# A minibinder against a gamma-butyrobetaine hydroxylase-like domain

The starting design was an 82-residue helical minibinder directed at a gamma-butyrobetaine hydroxylase-like N-terminal domain-containing protein from unclassified Acidobacteriota. The target sequence may represent just one domain of that protein.

Target sequence: MLKNHPIKSYVTPTLVKRVSPTQTDITWNDGHAGSYPSWYLRENCPCATCVEEFTGQRKILKGSIPATLGRVDVQPVGNYALNFRWSDGHSTGIYTFEYLRKLCPCPRCLPEGLREPTEQPGRKPGSFEV

Starting binder: SEEEKEFALRNYRNMLRIIDEVDDPEDLNLYFIKLLLKPVTKVRGKNIDVDKVYEKIIKYFKEGEKEKAKEVLEEYMKEVMN

Folding the sequences together gives this model.
Amino acid sequence: MLKNHPIKSYVTPTLVKRVSPTQTDITWNDGHAGSYPSWYLRENCPCATCVEEFTGQRKILKGSIPATLGRVDVQPVGNYALNFRWSDGHSTGIYTFEYLRKLCPCPRCLPEGLREPTEQPGRKPGSFEV
Amino acid sequence: SEEEKEFALRNYRNMLRIIDEVDDPEDLNLYFIKLLLKPVTKVRGKNIDVDKVYEKIIKYFKEGEKEKAKEVLEEYMKEVMN
Repeated sequence: MLKNHPIKSYVTPTLVKRVSPTQTDITWNDGHAGSYPSWYLRENCPCATCVEEFTGQRKILKGSIPATLGRVDVQPVGNYALNFRWSDGHSTGIYTFEYLRKLCPCPRCLPEGLREPTEQPGRKPGSFEV
Repeated sequence: SEEEKEFALRNYRNMLRIIDEVDDPEDLNLYFIKLLLKPVTKVRGKNIDVDKVYEKIIKYFKEGEKEKAKEVLEEYMKEVMN
């Protein structure tokens, strides 16, 4: 029935650890593991408020989410996604498991690493454009 | 197939890890047990009521009986691997 392709494309978290309000660790059914800062997830929120519908361009300026942004809650959505509620009141993002796996910031997935988190927006002009 | 069995065994090990690492019976991670059971049953083409397996695992987990929850999972794996 299923061809080998559907098995290999199956992406599921196996553990979501709320390490701190600012960090969520996700392990995946393929054995991969990532540590996701809350500011990084918030900056990459896929909802229509955060992403321009017609162009796919991100409406959130890079560096505008402070490093102190917290995860208030995280819940599964159906069998395919997570929803995060953030300390800034934002809660409309539906992060599919495939999207979260694609965002994995570990050195193998993102060899350039994440940029330094923003402590105070507007301190340096370059802080927002990375 | 061997690919199907390896997928099932990987999911089994991950479900055991969830049971070991989670203490709070209301932890969202227990829901991932259900998500890991479903594709194994489907890939192996078995007629197993995954919802009942999950509910039994959760029941033992809520009673503080992690080893019994693992036994439910082990019995499920014996059936699905046949």

Every structure and every effect on binding described here came from computation, and none was measured.

The binder met the target with two helices. On helix 1, Phe7 lay against the target's Ile7 and Tyr10, while Asn14 and Ile18 rested on its Thr14. On helix 2, the binder's Asn29 hydrogen-bonded to the backbone of target Val16, and Phe32 sat among the target's Pro13, Val16 and Leu82. Binder residues Tyr31, Leu35, Leu36, Pro39 and Val43 extended this face.

Each variant was made from, and compared with, the baseline, meaning the best design up to that point.

## The middle of helix 2 and the face of helix 1

The first variant changed Leu35 to Phe and Leu36 to Arg, and was far inferior by the score. Leu35 had packed against the target's Asn79 and Phe97, and Leu36 against its Thr12 and Thr14. The variant could not be placed on the target with confidence. A bulky ring or a charge may have been hard to accommodate there, but the two effects could not be separated.

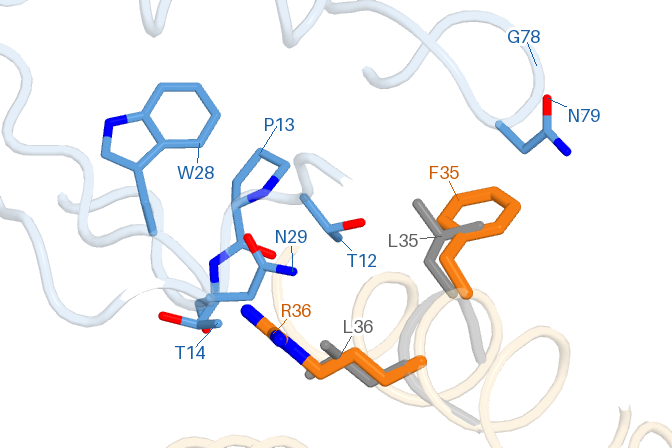
Leu35 to Phe and Leu36 to Arg, laid onto the earlier pose near target Thr12, Thr14 and Asn79, with old side chains gray, new ones orange and target residues blue. The close-ups each come from a single predicted structure, whose polar contacts are dashed; the text goes by what most predictions agree on, which may be fewer bonds.

Changing Phe7 to Ala and Glu21 to Arg was expected to reduce affinity. Alanine kept no steady hold on the target's Ile7 and Tyr10, which the ring had covered. Position 21 only grazed the target as either residue, so the lost ring was the likelier cause.

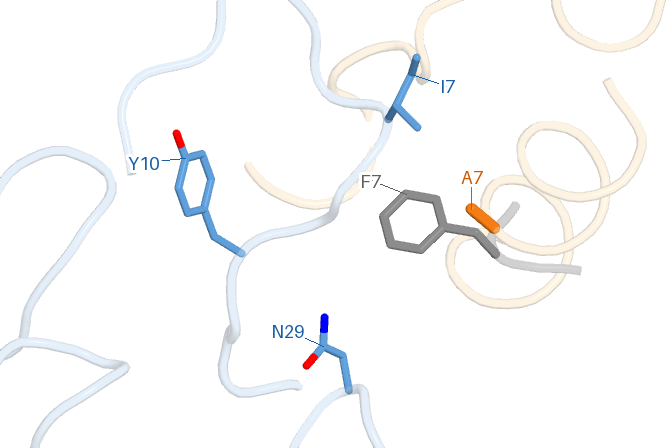
Phe7 to Ala beside target Ile7 and Tyr10.

Phe32 to Asp, made alone, was strongly disfavored by the calculation. No reliable binding pose emerged. The target's Pro13, Val16 and Leu82 offered a nonpolar surface, where a short, charged side chain would presumably shed water and gain little in return.

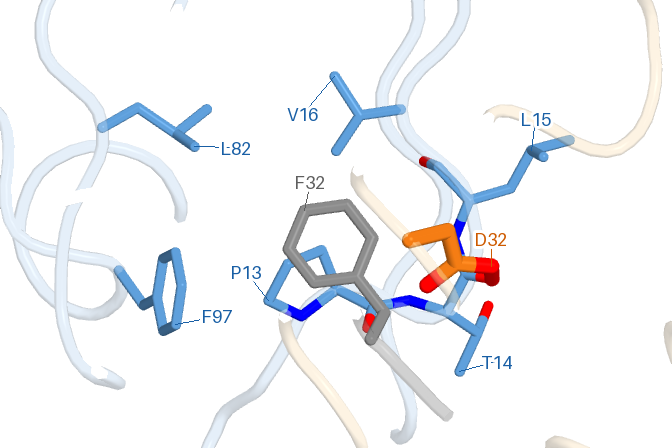
Phe32 to Asp among target Pro13, Val16 and Leu82.

For Glu3 to Tyr with Phe32 to His, the predicted effect was large and negative. Position 3 barely reached the target before or after. His32 still packed on target Pro13 and Val16, and added packing and a backbone hydrogen bond at Thr14, but lost Leu82. The new bond apparently could not make up for a smaller, more polar ring, although Tyr3 may have contributed.

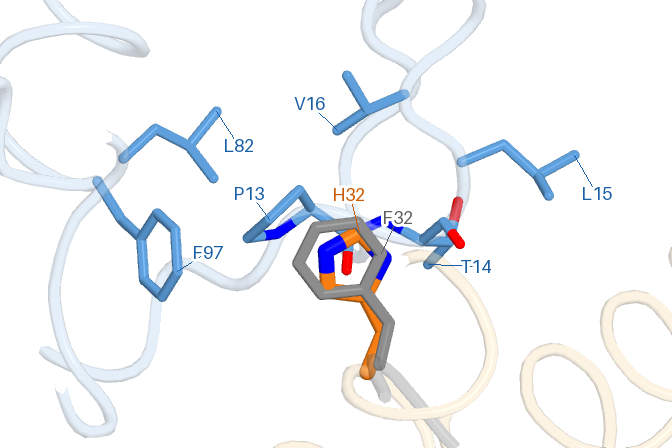
Phe32 to His near target Pro13, Thr14, Val16 and Leu82.

## Around the target's Tyr10

Phe7 to Tyr together with Pro39 to Val left predicted affinity about the same. Tyr7 stayed on target Ile7 and formed hydrogen bonds to the target's Asn29 and Tyr10 backbone, in place of packing on Tyr10. Val39 lay against Tyr10 as proline had, and the binder's Val43 joined it. Exposed hydrogen bonds compete with water, which may explain why they brought no net gain.

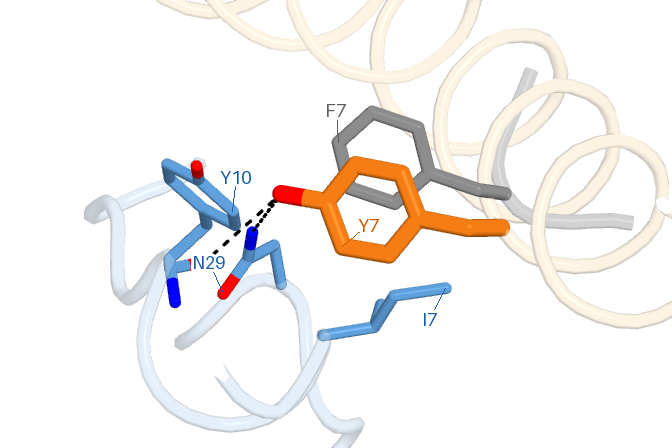
Phe7 to Tyr with target Ile7, Tyr10 and Asn29.

The variant with Lys38 to Met and Lys42 to Glu was superior by the score. Neither lysine had made steady contact, whereas Met38 brushed the target's Asn79 and Glu42 its Tyr10. Such light contacts hardly explained the result, and the removal of positive charge may have mattered too. Both changes entered the baseline.

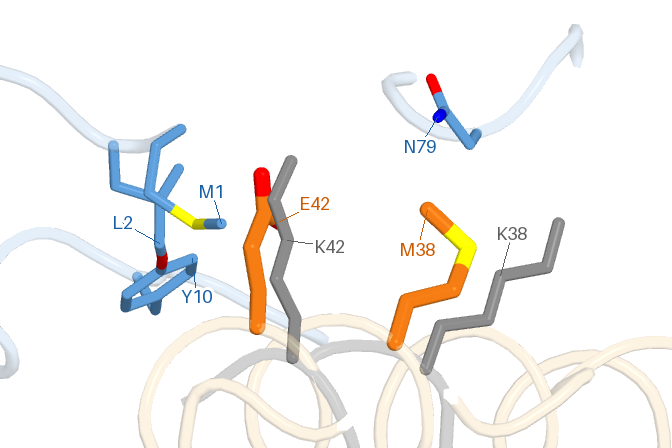
Lys38 to Met and Lys42 to Glu near target Asn79 and Tyr10.

## The start of helix 2 and the target's strands

Changing Glu3 to Asn and the binder's Asn29 to Thr was expected to reduce affinity sharply. Asn3 lost the packing on target Ile7 that Glu3 made in this baseline. Thr29 kept the hydrogen bond to the target's Val16 backbone and the contact with Leu15, but no longer packed on Val16. The shorter, branched side chain may have fitted the strand less well, though neither change was tested alone.

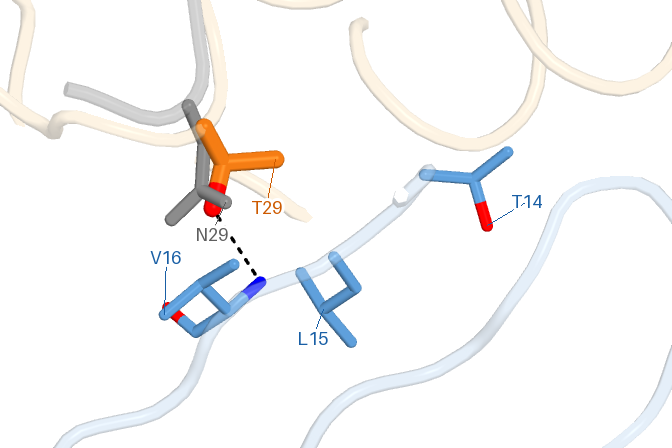
Binder Asn29 to Thr along target Thr14, Leu15 and Val16.

The calculation also heavily disfavored Arg10 to Trp with Leu28 to Val. Trp10 retained arginine's hydrogen bond to the backbone of target Asn29 and packed on that residue and Gly31. Val28 touched target Gln75 as well as Pro76, and the binder's Asp27 gained a salt bridge to target Arg18. These added contacts did not account for the decline.

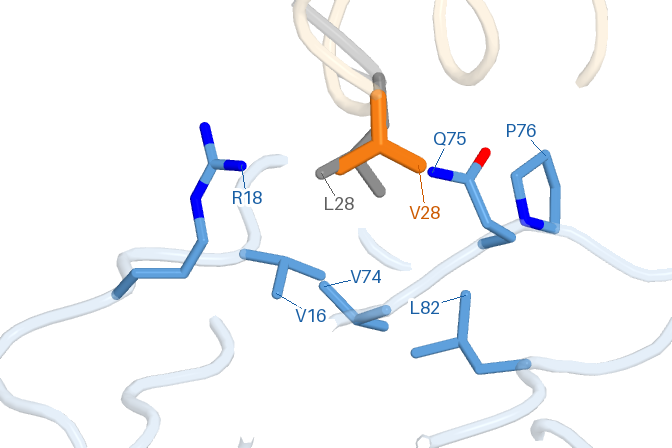
Leu28 to Val near target Val16, Gln75 and Pro76.

## Along the face of helix 2

The predicted effect of Pro39 to Ile, made alone, was positive. Both residues packed on the target's Tyr10, and the binder's Asn14 gained a hydrogen bond to the backbone of target Asn29. Isoleucine offers more nonpolar surface and restores the backbone NH that proline lacks. Valine also has that NH and had brought no gain alongside Tyr7, so size may have mattered. Ile39 was carried forward.

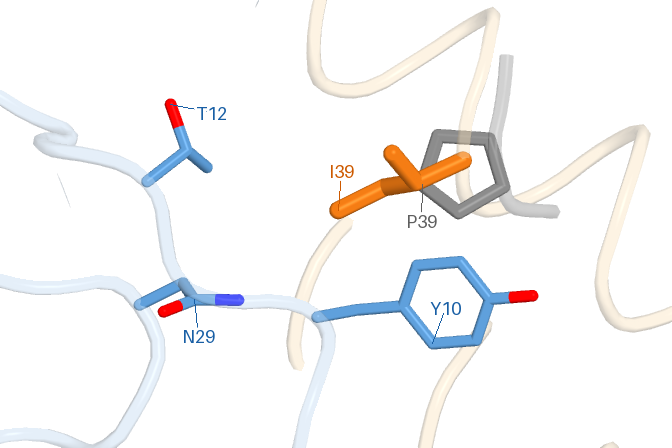
Pro39 to Ile beside target Tyr10 and Thr12.

Tyr31 to Asn was neither favored nor disfavored by the calculation. The tyrosine had packed on target Pro76 and hydrogen-bonded to Asn79 and the Gly78 backbone, while asparagine merely grazed Pro76. The binder's Leu28 picked up target Val16. Either that compensated, or the tyrosine's contacts had been worth little.

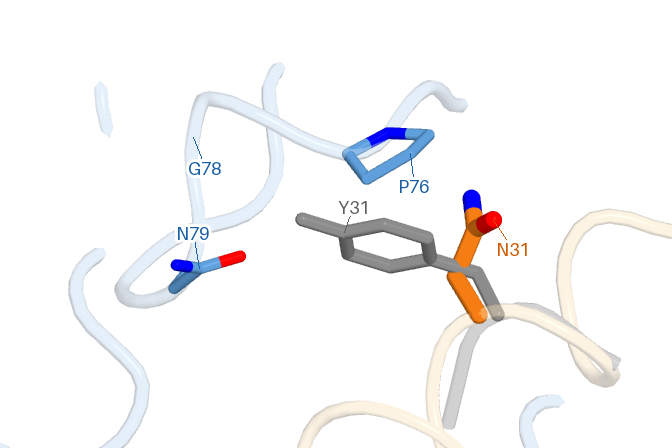
Tyr31 to Asn near target Pro76, Gly78 and Asn79.

With Phe32 to Gln, the design was far inferior by the score. In this baseline the ring touched target Pro13, Val16 and Phe97. Glutamine reached only Pro13 and Thr14, and the hydrogen bond from the binder's Asn14 disappeared. Even an uncharged polar group seemed ill suited to this patch.

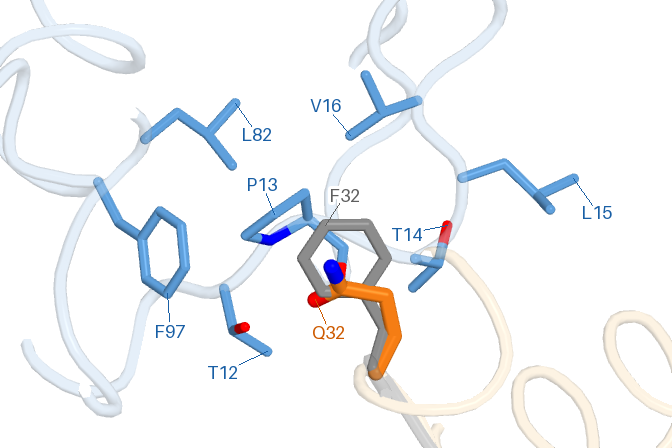
Phe32 to Gln among target Pro13, Thr14, Val16 and Phe97.

Phe32 to Gly likewise had a strongly negative predicted effect. Glycine made no lasting contact, probably leaving the patch unfilled, and it also tends to weaken helices. New contacts from binder Ile18, Glu21 and Leu28 to target Leu15, Lys17 and Val16, respectively, did not offset the loss.

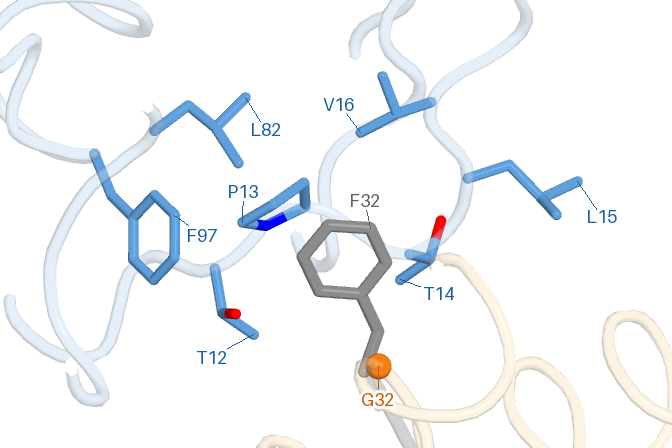
Phe32 to Gly facing target Pro13, Val16 and Phe97.

## The rim near the target's N-terminus

Glu3 to Gln was expected to leave affinity essentially unchanged. Packing on target Ile7 faded to a light touch. Elsewhere, the binder's Glu21 gained a salt bridge to target Lys17, and its Met38 lost contact with target Asn79. The charge at position 3 appeared dispensable.

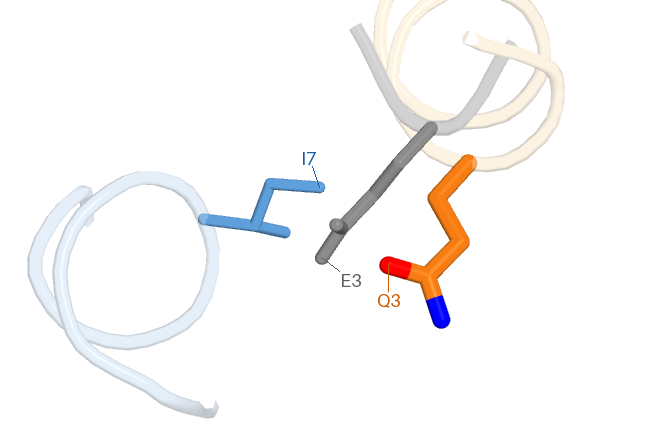
Glu3 to Gln next to target Ile7.

Glu3 to Met with Glu42 to Leu was level with the baseline by the score. Met3 scarcely touched target Ile7. Glu42 had by then been packing on the target's Met1 and Tyr10 and hydrogen-bonding to Tyr10, and leucine kept only the Tyr10 packing. That hydrogen bond therefore seemed inessential, and the baseline retained both glutamates.

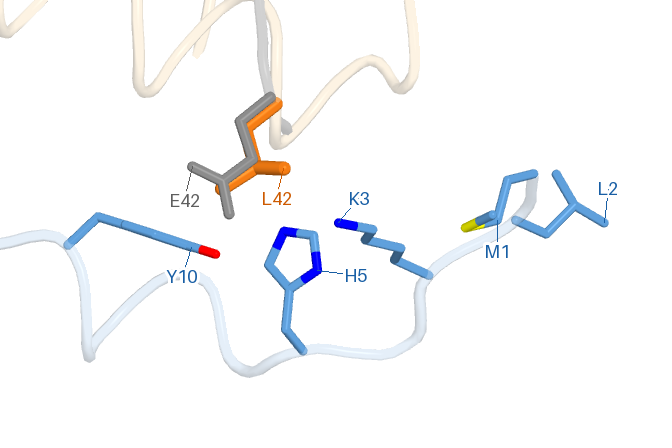
Glu42 to Leu near target Met1 and Tyr10.

## Either side of the binder's Phe32

Leu28 to Met combined with Leu35 to Ile was expected to enhance affinity. Leu28 had packed only on target Pro76, whereas the longer, flexible methionine also reached Val16 and Val74. Ile35 kept the target's Asn79 and Phe97 and added Thr12. Broader packing around the binder's Phe32 was a plausible reason, though the credit could not be divided. Both changes joined the baseline.

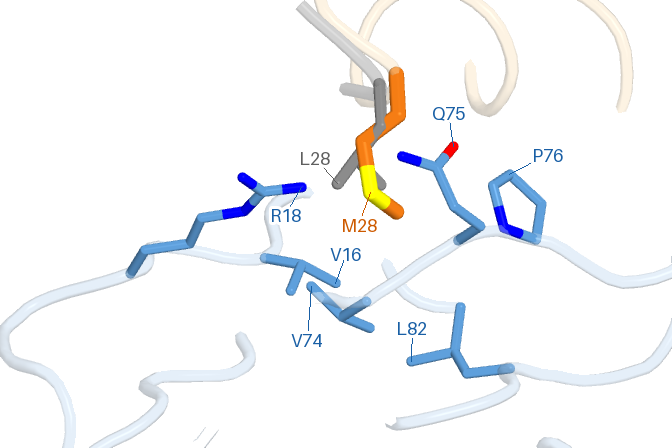
Leu28 to Met against target Val16, Val74 and Pro76.

## The target's Asn29 loop and a distant helix

The predicted effect of Arg10 to Met with Glu71 to Lys was neutral. Position 10 only skimmed the target's Asn29 as either residue, and position 71, on helix 4, had no steady contact with either charge. The baseline stood.

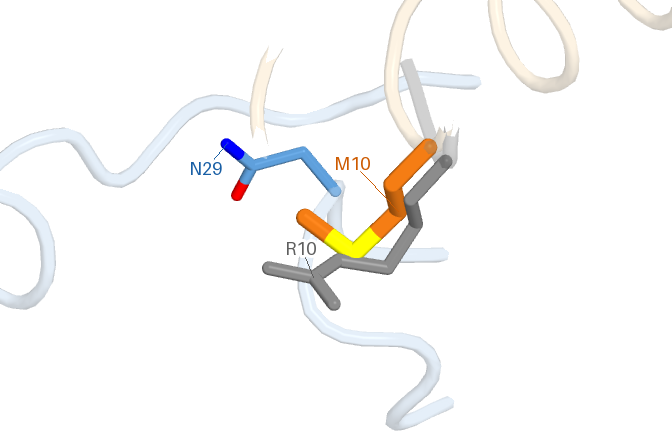
Arg10 to Met beside target Asn29.

## What this target wants

The best design carried Leu28 to Met, Leu35 to Ile, Lys38 to Met, Pro39 to Ile and Lys42 to Glu. It was far superior to the start by the score, and its interface was predicted with confidence.

Final binder: SEEEKEFALRNYRNMLRIIDEVDDPEDMNLYFIKILLMIVTEVRGKNIDVDKVYEKIIKYFKEGEKEKAKEVLEEYMKEVMN

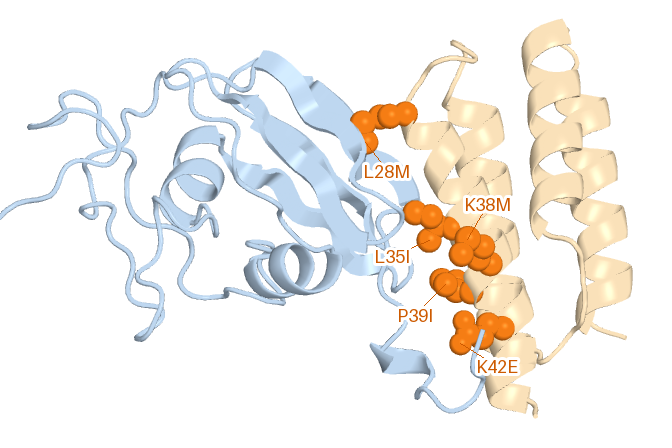
The whole final complex, with the target pale blue, the binder pale orange and the side chains that differ from the start as orange spheres.

Above all, the predictions favored a large nonpolar ring at binder position 32, against the target's Pro13, Val16 and Phe97. Around it they favored flexible or branched hydrophobic residues: Met28 reaching target Val16, Val74 and Pro76, Ile35 and Leu36 by target Thr12, and Ile39 on target Tyr10. They also supported keeping an aromatic residue at position 7 against target Ile7, and the binder's Asn29 against the Val16 strand, although that evidence came from paired changes.

The rim was more forgiving. The calculation preferred Met38 and Glu42 to the two lysines, and accepted Gln or Met at 3, Met at 10, Asn at 31 and Leu at 42.

The clearest thing to avoid was a polar, charged or missing side chain at position 32. Phe35 with Arg36, Trp10 with Val28, and Asn3 with Thr29 were also strongly disfavored as pairs. Overall, the predictions favored well-fitted nonpolar packing along helix 2, while extra hydrogen bonds and salt bridges were no guarantee of a better design.